Nanobody substitutions against a bacterial SpoVG family protein

The starting design is a nanobody (VHH) of 113 residues, modelled against a stretch of strand, loop and helix on a bacterial SpoVG family protein. All structures and effects on binding described here come from prediction, and none from experiment.

Target sequence: MDISEVRIRPVKGAGRMRAFASIVFGGQFVVHELKVVEGAEGRMFVAFPSKRAASGEYFDIAHPITAEARDRIQQAVLAAYRQQVGSVAAEQAG

Starting design: QVQLQESGGGLVQPGGSLRLSCAASGTTLAFSQNGWYRQAPGKERELVASIRYNGIPFYAESVEGRFTISRDNVKNTLYLQMNSLKPEDTAMYYCRDYLTGSWGQGTQVTVSS

Backbone model:
């Protein structure tokens, strides 16, 4: 399953969430509501779409089921995020 | 063919500890959501603890601080460490793999003085 597009929507705020992301697979299927999240020591990771049940338990709506898929998606989303944030910062500085 | 086999149940005194195991075949527990449920006689099956595809656990209020869920991706096995056991923890404990919807056959935990 090839990643054909990654869309990043940065968010501003005090929380650990830095952006929403969407991924298009093969130009044919899109998954919305991925999140770029800042973890410990400034490490960034990708959270996949989930919902919270009344019990407080979270259920994942769409997520990788192999390490290879998770790594590929995470690398693509984080690369797109860093590029977009770097581009905004460069424009504001110039 | 998916199979989930629980083990580690038994009879234990209040305040004691047990470690449950759920060995999986025909499915990979890594990158799935998995959980432990329990059912006491005459009651509905209830969630005890679950662990998400990314390793984040969730605990029922009644067991939080006493039970720890974990997953060994190499052994393809889900665990439940149960400490400070109480008589109300007495139940049949079931392993569930959320990806496939599969259940194990259960292992009995009995806590009595």
């Amino acid at each position: 399953m090839d990643i054909s597009e990654v869309r990043i929507r940065p968010v501003k705020g005090a929380g650990r969430m830095r952006a929403f992301a969407s991924i298009v697979f093969g130009g044919q299927f899109v998954v919305h509501e991925l999140k770029v999240v800042e973890g410990a020591e400034g490490r960034m990771f990708v959270a996949f779409p989930s919902k919270r049940a009344a019990s407080g338990e979270y259920f994942d709506i769409a997520h990788p089921i192999t390490a290879e898929a998770r790594d590929r998606i995470q690398q693509a989303v984080l690369a797109a995020y860093r590029q977009q944030v770097g581009s905004v910062a460069a424009e504001q500085a110039g | 063919q998916v199979q989930l086999q629980e083990s580690g149940g038994g009879l234990v005194q209040p305040g004691g500890s047990l470690r449950l195991s759920c060995a999986a075949s025909g499915t990979t527990l890594a990158f799935s959501q998995n959980g432990w449920y329990r059912q006491a006689p005459g009651k509905e099956r209830e969630l005890v603890a679950s662990i998400r595809y990314n390793g984040i656990p969730f605990y029922a209020e009644s067991v939080e601080g006493r039970f720890t869920i974990s997953r060994d991706n190499v052994k393809n096995t889900l665990y439940l460490q149960m400490n400070s056991l109480k008589p109300e923890d007495t139940a049949m404990y079931y392993c569930r793999d959320y990806l496939t919807g599969s259940w194990g056959q259960g292992t009995q935990v009995t806590v009595s003085s």

Residues are numbered sequentially along each chain, without an antibody numbering scheme.

The nanobody gathers around the target's Glu57, which takes hydrogen bonds from the binder's Gln33 (CDR1), Ser50 (CDR2) and Tyr98 (CDR3), with framework Leu47 and CDR2 Phe58 alongside. Gln33 also bonds to the backbone of the target's Tyr58. Further along that strand, the binder's Arg52 and Tyr53 meet the target's Asp60, while Phe31 in CDR1 lies where a target loop runs into a helix. The starting design is the initial running best, and each round is built on and compared with the running best.

Round 1. The substitution is tyrosine 98 to phenylalanine, in CDR3, where the tyrosine hydrogen-bonds to the target's Glu57 and rests against Phe59. For this variant, predicted binding deteriorates. The ring still meets Phe59, as the binder's Gln33 now does too, but the bond to Glu57 goes with the hydroxyl. A purely nonpolar ring may be a poor neighbour for that carboxylate.

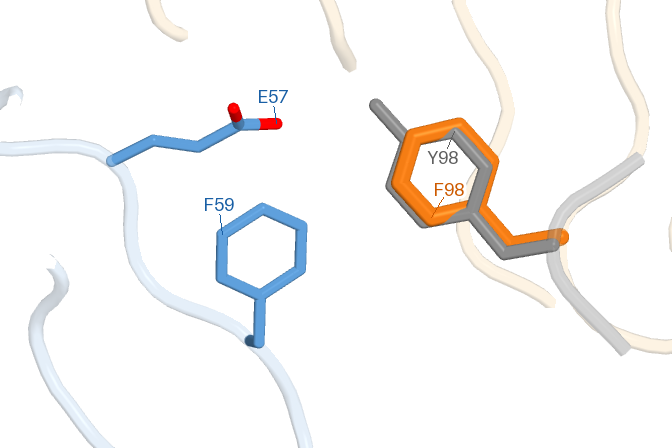
Tyrosine 98 to phenylalanine beside the target's Glu57 and Phe59, with the old side chain gray, the new one orange and target residues blue. In every panel, a dashed line is a polar contact in that particular model; a bond that most other predictions lack is treated as absent in the text.

Round 2. Tyrosine 53 to isoleucine is combined with tyrosine 98 to aspartate. Tyr53, in CDR2, bonds to the backbone of the target's Phe48 and touches Phe48, Asp60 and His63; Tyr98 reaches Glu57 and Phe59. The binder is predicted to bind about as before, so the running best stands. Ile53 keeps Asp60 and His63 but loses Phe48, Asp98 only grazes Phe59, and the binder's Gln33 picks up contact with Phe59. Neither tyrosine's hydrogen bond appears indispensable in this pairing.

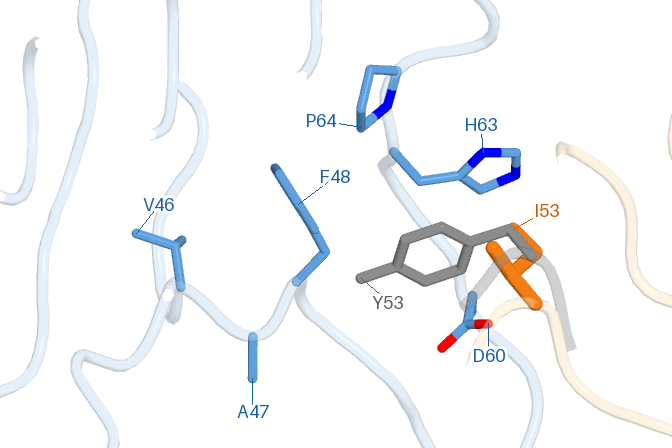
Tyrosine 53 to isoleucine near the target's Phe48, Asp60 and His63.

Round 3. This round takes serine 50 to lysine and tyrosine 98 to leucine, replacing binder residues that both hydrogen-bond to the target's Glu57. The swap is expected to leave a roughly equal binder, and it is not kept. Lys50 forms a salt bridge with Glu57 and bonds to the backbone of the target's Tyr58. The binder's Gln33 gives up its bonds to those same residues and touches Asp60, while Leu98 has no lasting contact. The lysine seems to take over the glutamine's job, which could explain the even result.

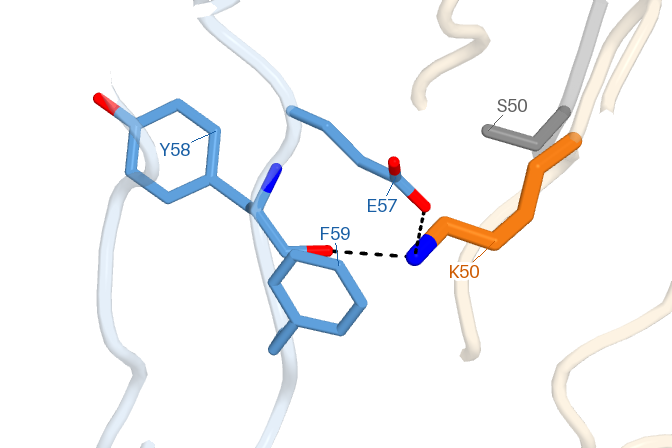
Serine 50 to lysine beside the target's Glu57, Tyr58 and Phe59.

Round 4. The change is serine 50 to threonine, in CDR2, where the serine hydroxyl bonds to the target's Glu57. Binding probably weakens, according to the model, which cannot place this variant reliably. Threonine also has a hydroxyl, but the methyl branching off next to it may keep that group from facing the carboxylate.

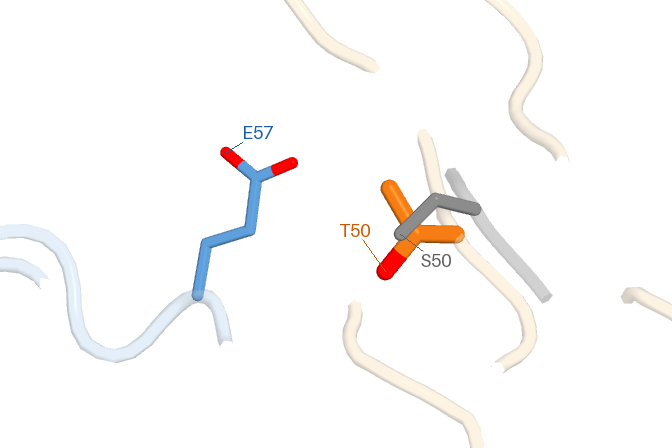
Serine 50 to threonine beside the target's Glu57.

Round 5. The substitution is arginine 52 to tyrosine. This CDR2 arginine lies along the target's Tyr58 and forms a salt bridge with Asp60. The binder is now predicted to bind far less readily. No dependable arrangement of the complex emerges, so the new contacts are unknown. Tyrosine carries no positive charge, and loss of the pairing with Asp60 is the likely cause.

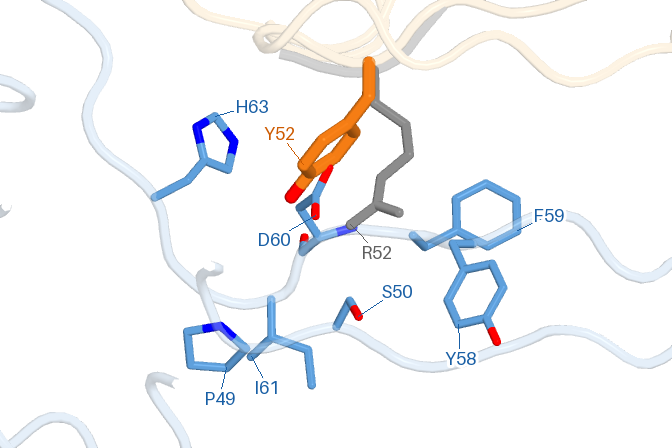
Arginine 52 to tyrosine, laid onto the earlier design's pose, near the target's Tyr58 and Asp60.

Round 6. The binder takes phenylalanine 58 to leucine, in CDR2, where the ring covers the target's Gly56 and Glu57. Swapping in leucine is expected to make a much weaker binder. Its position on the target becomes uncertain. Glycine leaves backbone exposed for a flat group to lie on, and branched leucine may fit there poorly; being hydrophobic is apparently not enough.

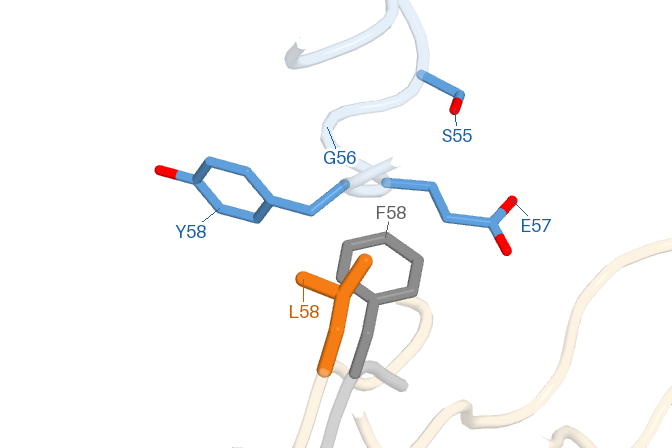
Phenylalanine 58 to leucine beside the target's Gly56 and Glu57.

Round 7. Serine 50 to glycine comes with tyrosine 53 to serine. The binder's Ser50 bonds to the target's Glu57, and Tyr53 spans Phe48, Asp60 and His63. For this pair, computed binding deteriorates sharply, and the model finds no convincing placement. Glycine removes a hydrogen-bond donor and serine offers much less surface than tyrosine, so either or both could be responsible.

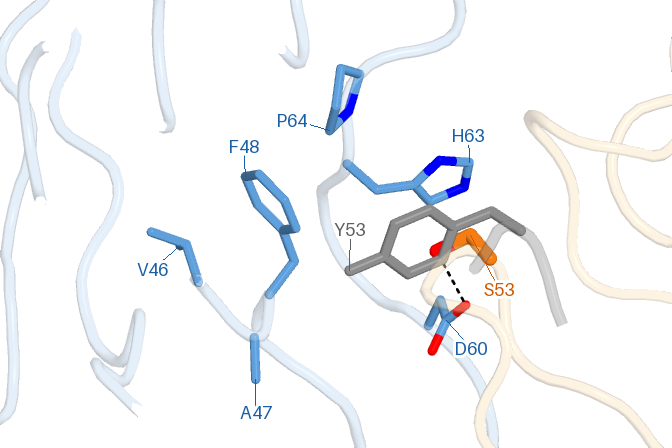
Tyrosine 53 to serine near the target's Phe48, Asp60 and His63.

Round 8. The substitution is phenylalanine 58 to lysine, replacing the binder's ring over the target's Gly56 and Glu57. The variant is predicted to bind much less readily and has no trustworthy pose. A positive charge near Glu57 looks attractive on paper, but a flexible lysine presumably does not make up for the flat surface it replaces.

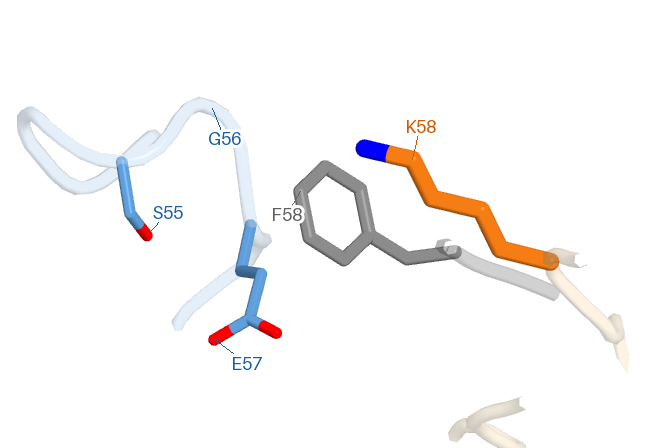
Phenylalanine 58 to lysine near the target's Ser55, Gly56 and Glu57.

Round 9. Here the binder takes phenylalanine 58 to asparagine, again at the contact with the target's Gly56 and Glu57. The expected result is a weaker binder, with an unresolved docking position. The short amide may neither cover the strand nor reach a useful hydrogen-bond partner.

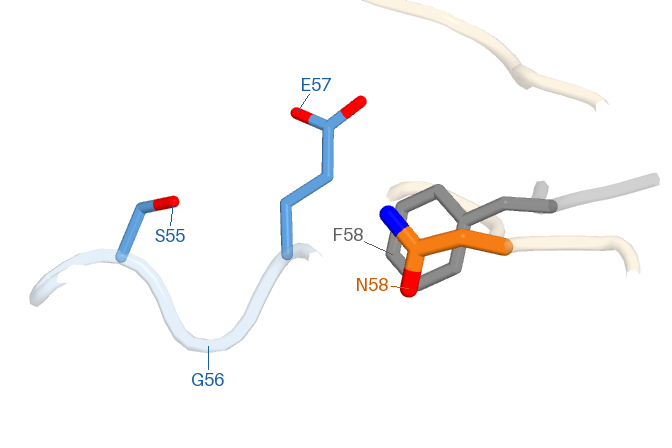
Phenylalanine 58 to asparagine near the target's Ser55, Gly56 and Glu57.

Round 10. Phenylalanine 31 to tyrosine is paired with phenylalanine 58 to arginine. The binder's Phe31 sits against the target's Ile65, Thr66, Ala67 and Arg70, and its Phe58 against Gly56 and Glu57. Predicted binding declines. The modelled complex is too uncertain to show new contacts, and this round cannot separate the added hydroxyl from the added charge.

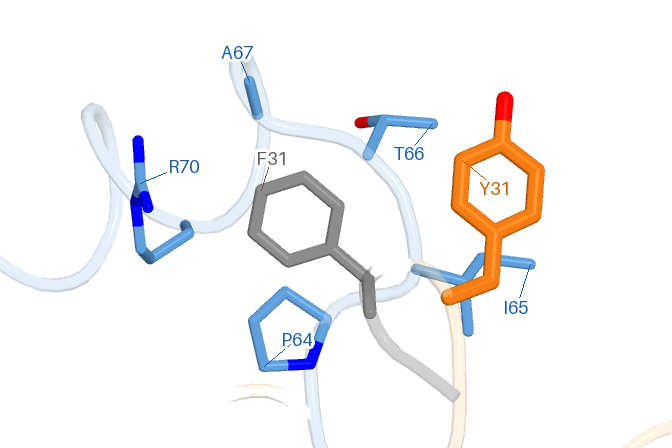
Phenylalanine 31 to tyrosine, laid onto the earlier design's pose, near the target's Ile65, Thr66, Ala67 and Arg70.

Round 11. The substitutions are phenylalanine 31 to glutamate and tyrosine 98 to arginine. The former ring touches the target from Ile65 to Ala67 and at Arg70, and the latter meets Glu57 and Phe59. In the model the binder binds about as before, and the running best is unchanged. Glu31 keeps Ile65 and Thr66, loses Ala67 and forms a salt bridge with Arg70. Arg98 lies against Phe59 without the bond to Glu57. The even result could mean that both changes are neutral or that they cancel.

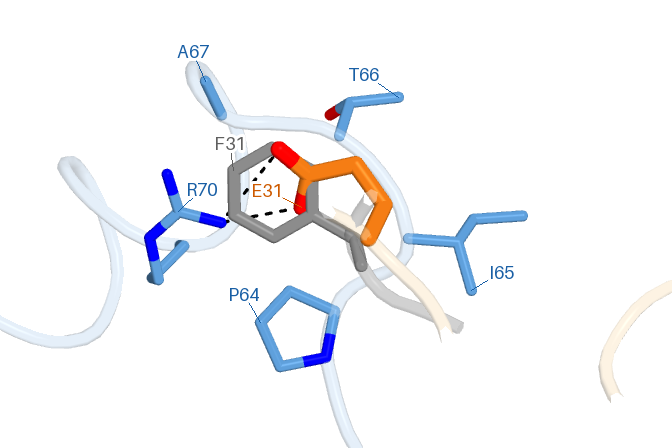
Phenylalanine 31 to glutamate beside the target's Ile65, Thr66 and Arg70.

Round 12. Tyrosine 53 to valine is made together with phenylalanine 58 to histidine. The binder's Tyr53 touches the target's Phe48, Asp60 and His63, and its Phe58 covers Gly56 and Glu57. The pair is expected to give about as good a binder, and is not adopted. Val53 stays on Asp60 and His63 and bonds to Asp60 through its own backbone, while His58 keeps Glu57. The binder's Gln33 gains Phe59 and a bond to the Asp60 backbone, and Arg52 bonds to the target's Ser50. These additions may offset the lost Phe48 and Gly56 contacts, and histidine preserves a flat ring.

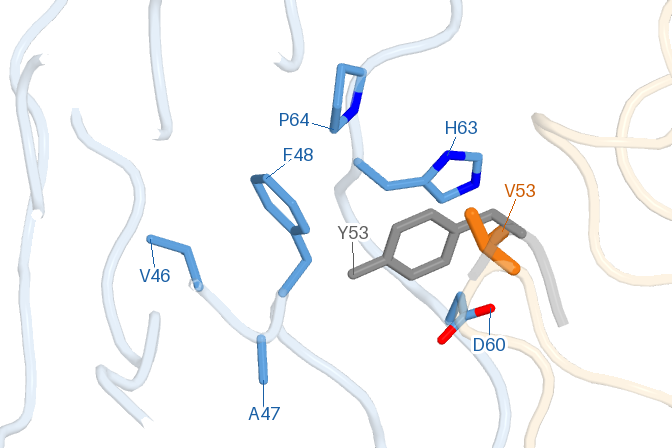
Tyrosine 53 to valine near the target's Phe48, Asp60 and His63.

Round 13. Phenylalanine 58 to arginine is made alone, removing the binder's ring from the target's Gly56 and Glu57. Predicted binding falls steeply, with no settled pose. The arginine could therefore account for the decline in round 10 by itself. As with lysine, a long positive side chain seems ill suited to this spot.

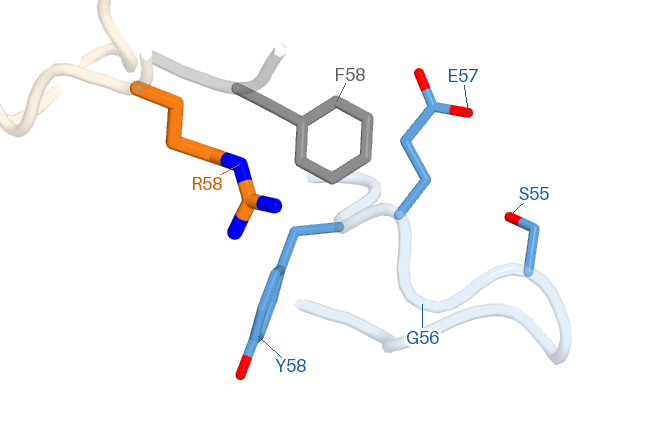
Phenylalanine 58 to arginine near the target's Gly56, Glu57 and Tyr58.

Round 14. Tyrosine 98 to arginine is made alone, at the CDR3 position that bonds to the target's Glu57 and touches Phe59. The binder is now predicted to bind more readily, and this variant becomes the running best. Arg98 keeps Phe59 but shows no bond to Glu57, so the contacts do not explain the gain. Its charge may complement a strand carrying both Glu57 and Asp60. The comparison with round 11 suggests that Glu31 cancels this benefit.

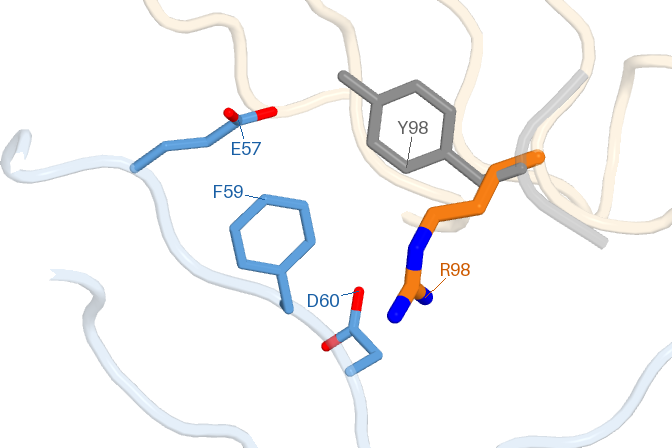
Tyrosine 98 to arginine near the target's Glu57, Phe59 and Asp60.

Round 15. With Arg98 in place, the binder takes serine 50 to threonine, altering the side chain that bonds to the target's Glu57. The swap is expected to leave a far weaker binder. Thr50 merely brushes Glu57 and the hydrogen bond is gone. This supports the idea that branching misdirects the hydroxyl. Size alone is an unlikely reason, since the longer lysine reaches Glu57 in round 3.

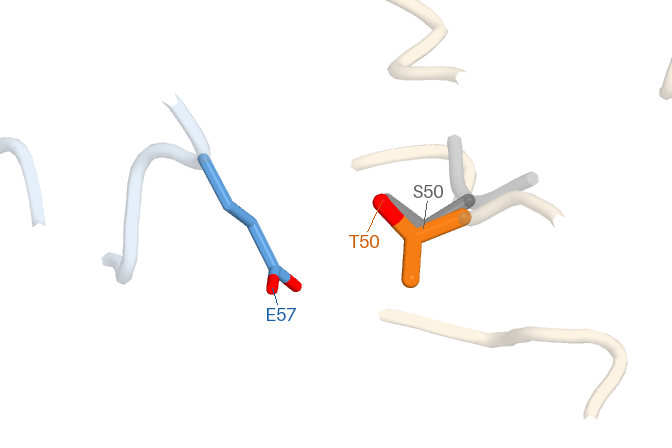
Serine 50 to threonine in the Arg98 design, beside the target's Glu57.

Round 16. Phenylalanine 31 to tryptophan is combined with phenylalanine 58 to glutamine. The binder's Phe31 rests on the target's Ile65, Thr66, Ala67 and Arg70, and its Phe58 on Gly56 and Glu57. For this variant, predicted binding improves, and both substitutions join Arg98 in the running best. Trp31 keeps the whole patch and extends to Pro64. Gln58 lies against the target's Tyr58 and bonds to its backbone. Elsewhere the binder's Tyr37 gains a hydrogen bond to Glu57, Leu47 touches Glu57, and Tyr53 reaches Pro64. A broader ring and an amide with more reach than asparagine could both help, but neither is tested alone.

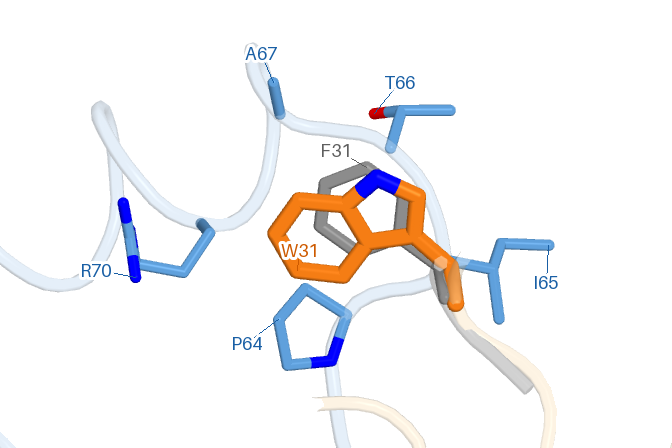
Phenylalanine 31 to tryptophan against the target's Pro64, Ile65, Thr66, Ala67 and Arg70.

Round 17. Both substitutions fall in CDR1: tryptophan 31 to tyrosine and glutamine 33 to valine. Trp31 covers the target's Pro64 to Ala67 and Arg70, while Gln33 bonds to Glu57 and the Tyr58 backbone and touches Phe59. The variant is modelled as binding far less readily and is dropped. Tyr31 loses Pro64, and Val33 makes only glancing contact with Asp60 and His63. The binder's Tyr37, Leu47 and Ser50 all let go of Glu57, although Tyr53 bonds to the Phe48 backbone and Leu99 meets Ile65. Valine's side chain cannot hydrogen-bond, so the network around Glu57 may unravel without the glutamine, though the change at position 31 may contribute.

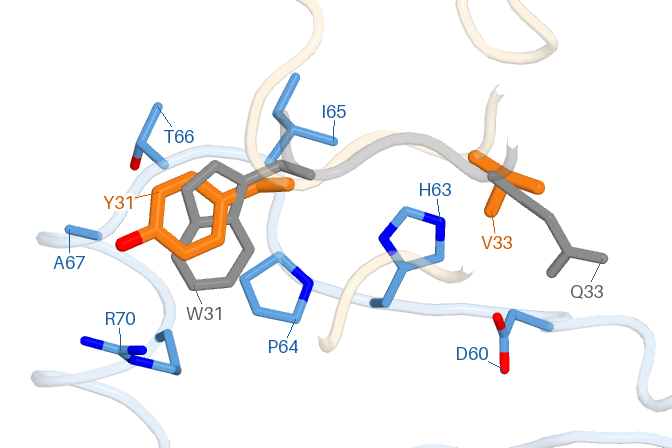
Tryptophan 31 to tyrosine and glutamine 33 to valine, near the target's Asp60, His63, Pro64, Ile65 and Arg70.

Round 18. The binder takes threonine 28 to isoleucine in CDR1 and leucine 99 to isoleucine in CDR3. Neither original residue is in regular contact with the target. The pair is expected to leave binding about equal, and the running best stays. Ile28 remains clear of the target and Ile99 just skims its Ile65, so both positions are probably too peripheral for these changes to matter.

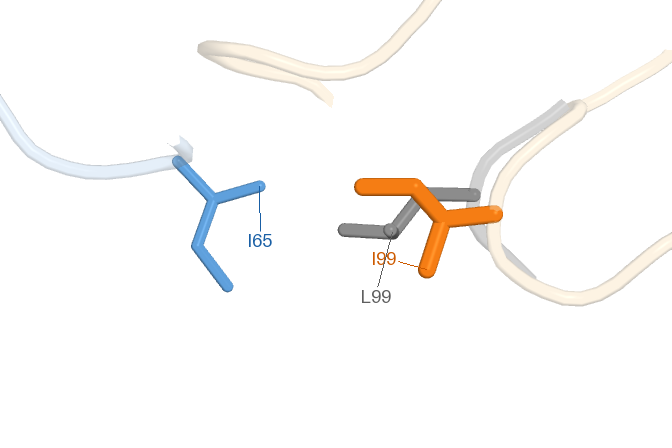
Leucine 99 to isoleucine near the target's Ile65.

The best design overall is that of round 16, carrying phenylalanine 31 to tryptophan, phenylalanine 58 to glutamine and tyrosine 98 to arginine. It is predicted to bind far better than the starting design, with moderate confidence in the modelled interface.

Final design: QVQLQESGGGLVQPGGSLRLSCAASGTTLAWSQNGWYRQAPGKERELVASIRYNGIPQYAESVEGRFTISRDNVKNTLYLQMNSLKPEDTAMYYCRDRLTGSWGQGTQVTVSS

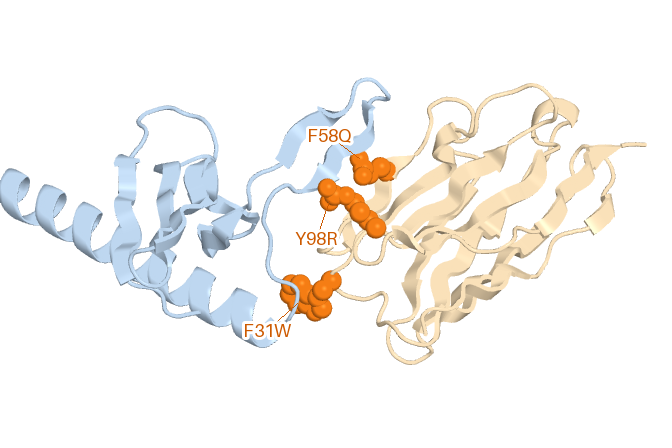
The whole final complex, with the target pale blue, the binder pale orange and the side chains that differ from the start as orange spheres.

The predictions favor a binder that surrounds the target's Glu57 with hydrogen-bond donors, here Gln33, Tyr37 and Ser50, with Leu47 alongside. They also favor arginine at binder position 52, paired with the target's Asp60, and at position 98, where in the final model it meets Phe59 and bonds to the Asp60 backbone. The best design covers the target's Pro64 to Arg70 patch with a broad aromatic, Trp31, and bonds to the target's Tyr58 backbone through Gln58, although these two are supported only as a pair. Binder position 53 seems to need some bulk against the target's Asp60 and His63, with isoleucine and valine tolerated in combination with other changes.

On the binder, the predictions argue against threonine at position 50, tyrosine at 52, phenylalanine at 98, and leucine, asparagine, lysine or arginine at 58. Valine at 33, glycine at 50, serine at 53 and tyrosine at 31 are suspect, but appear only in pairs. Positive charge is favored selectively: the same arginine that improves predicted binding at position 98 greatly weakens it at position 58.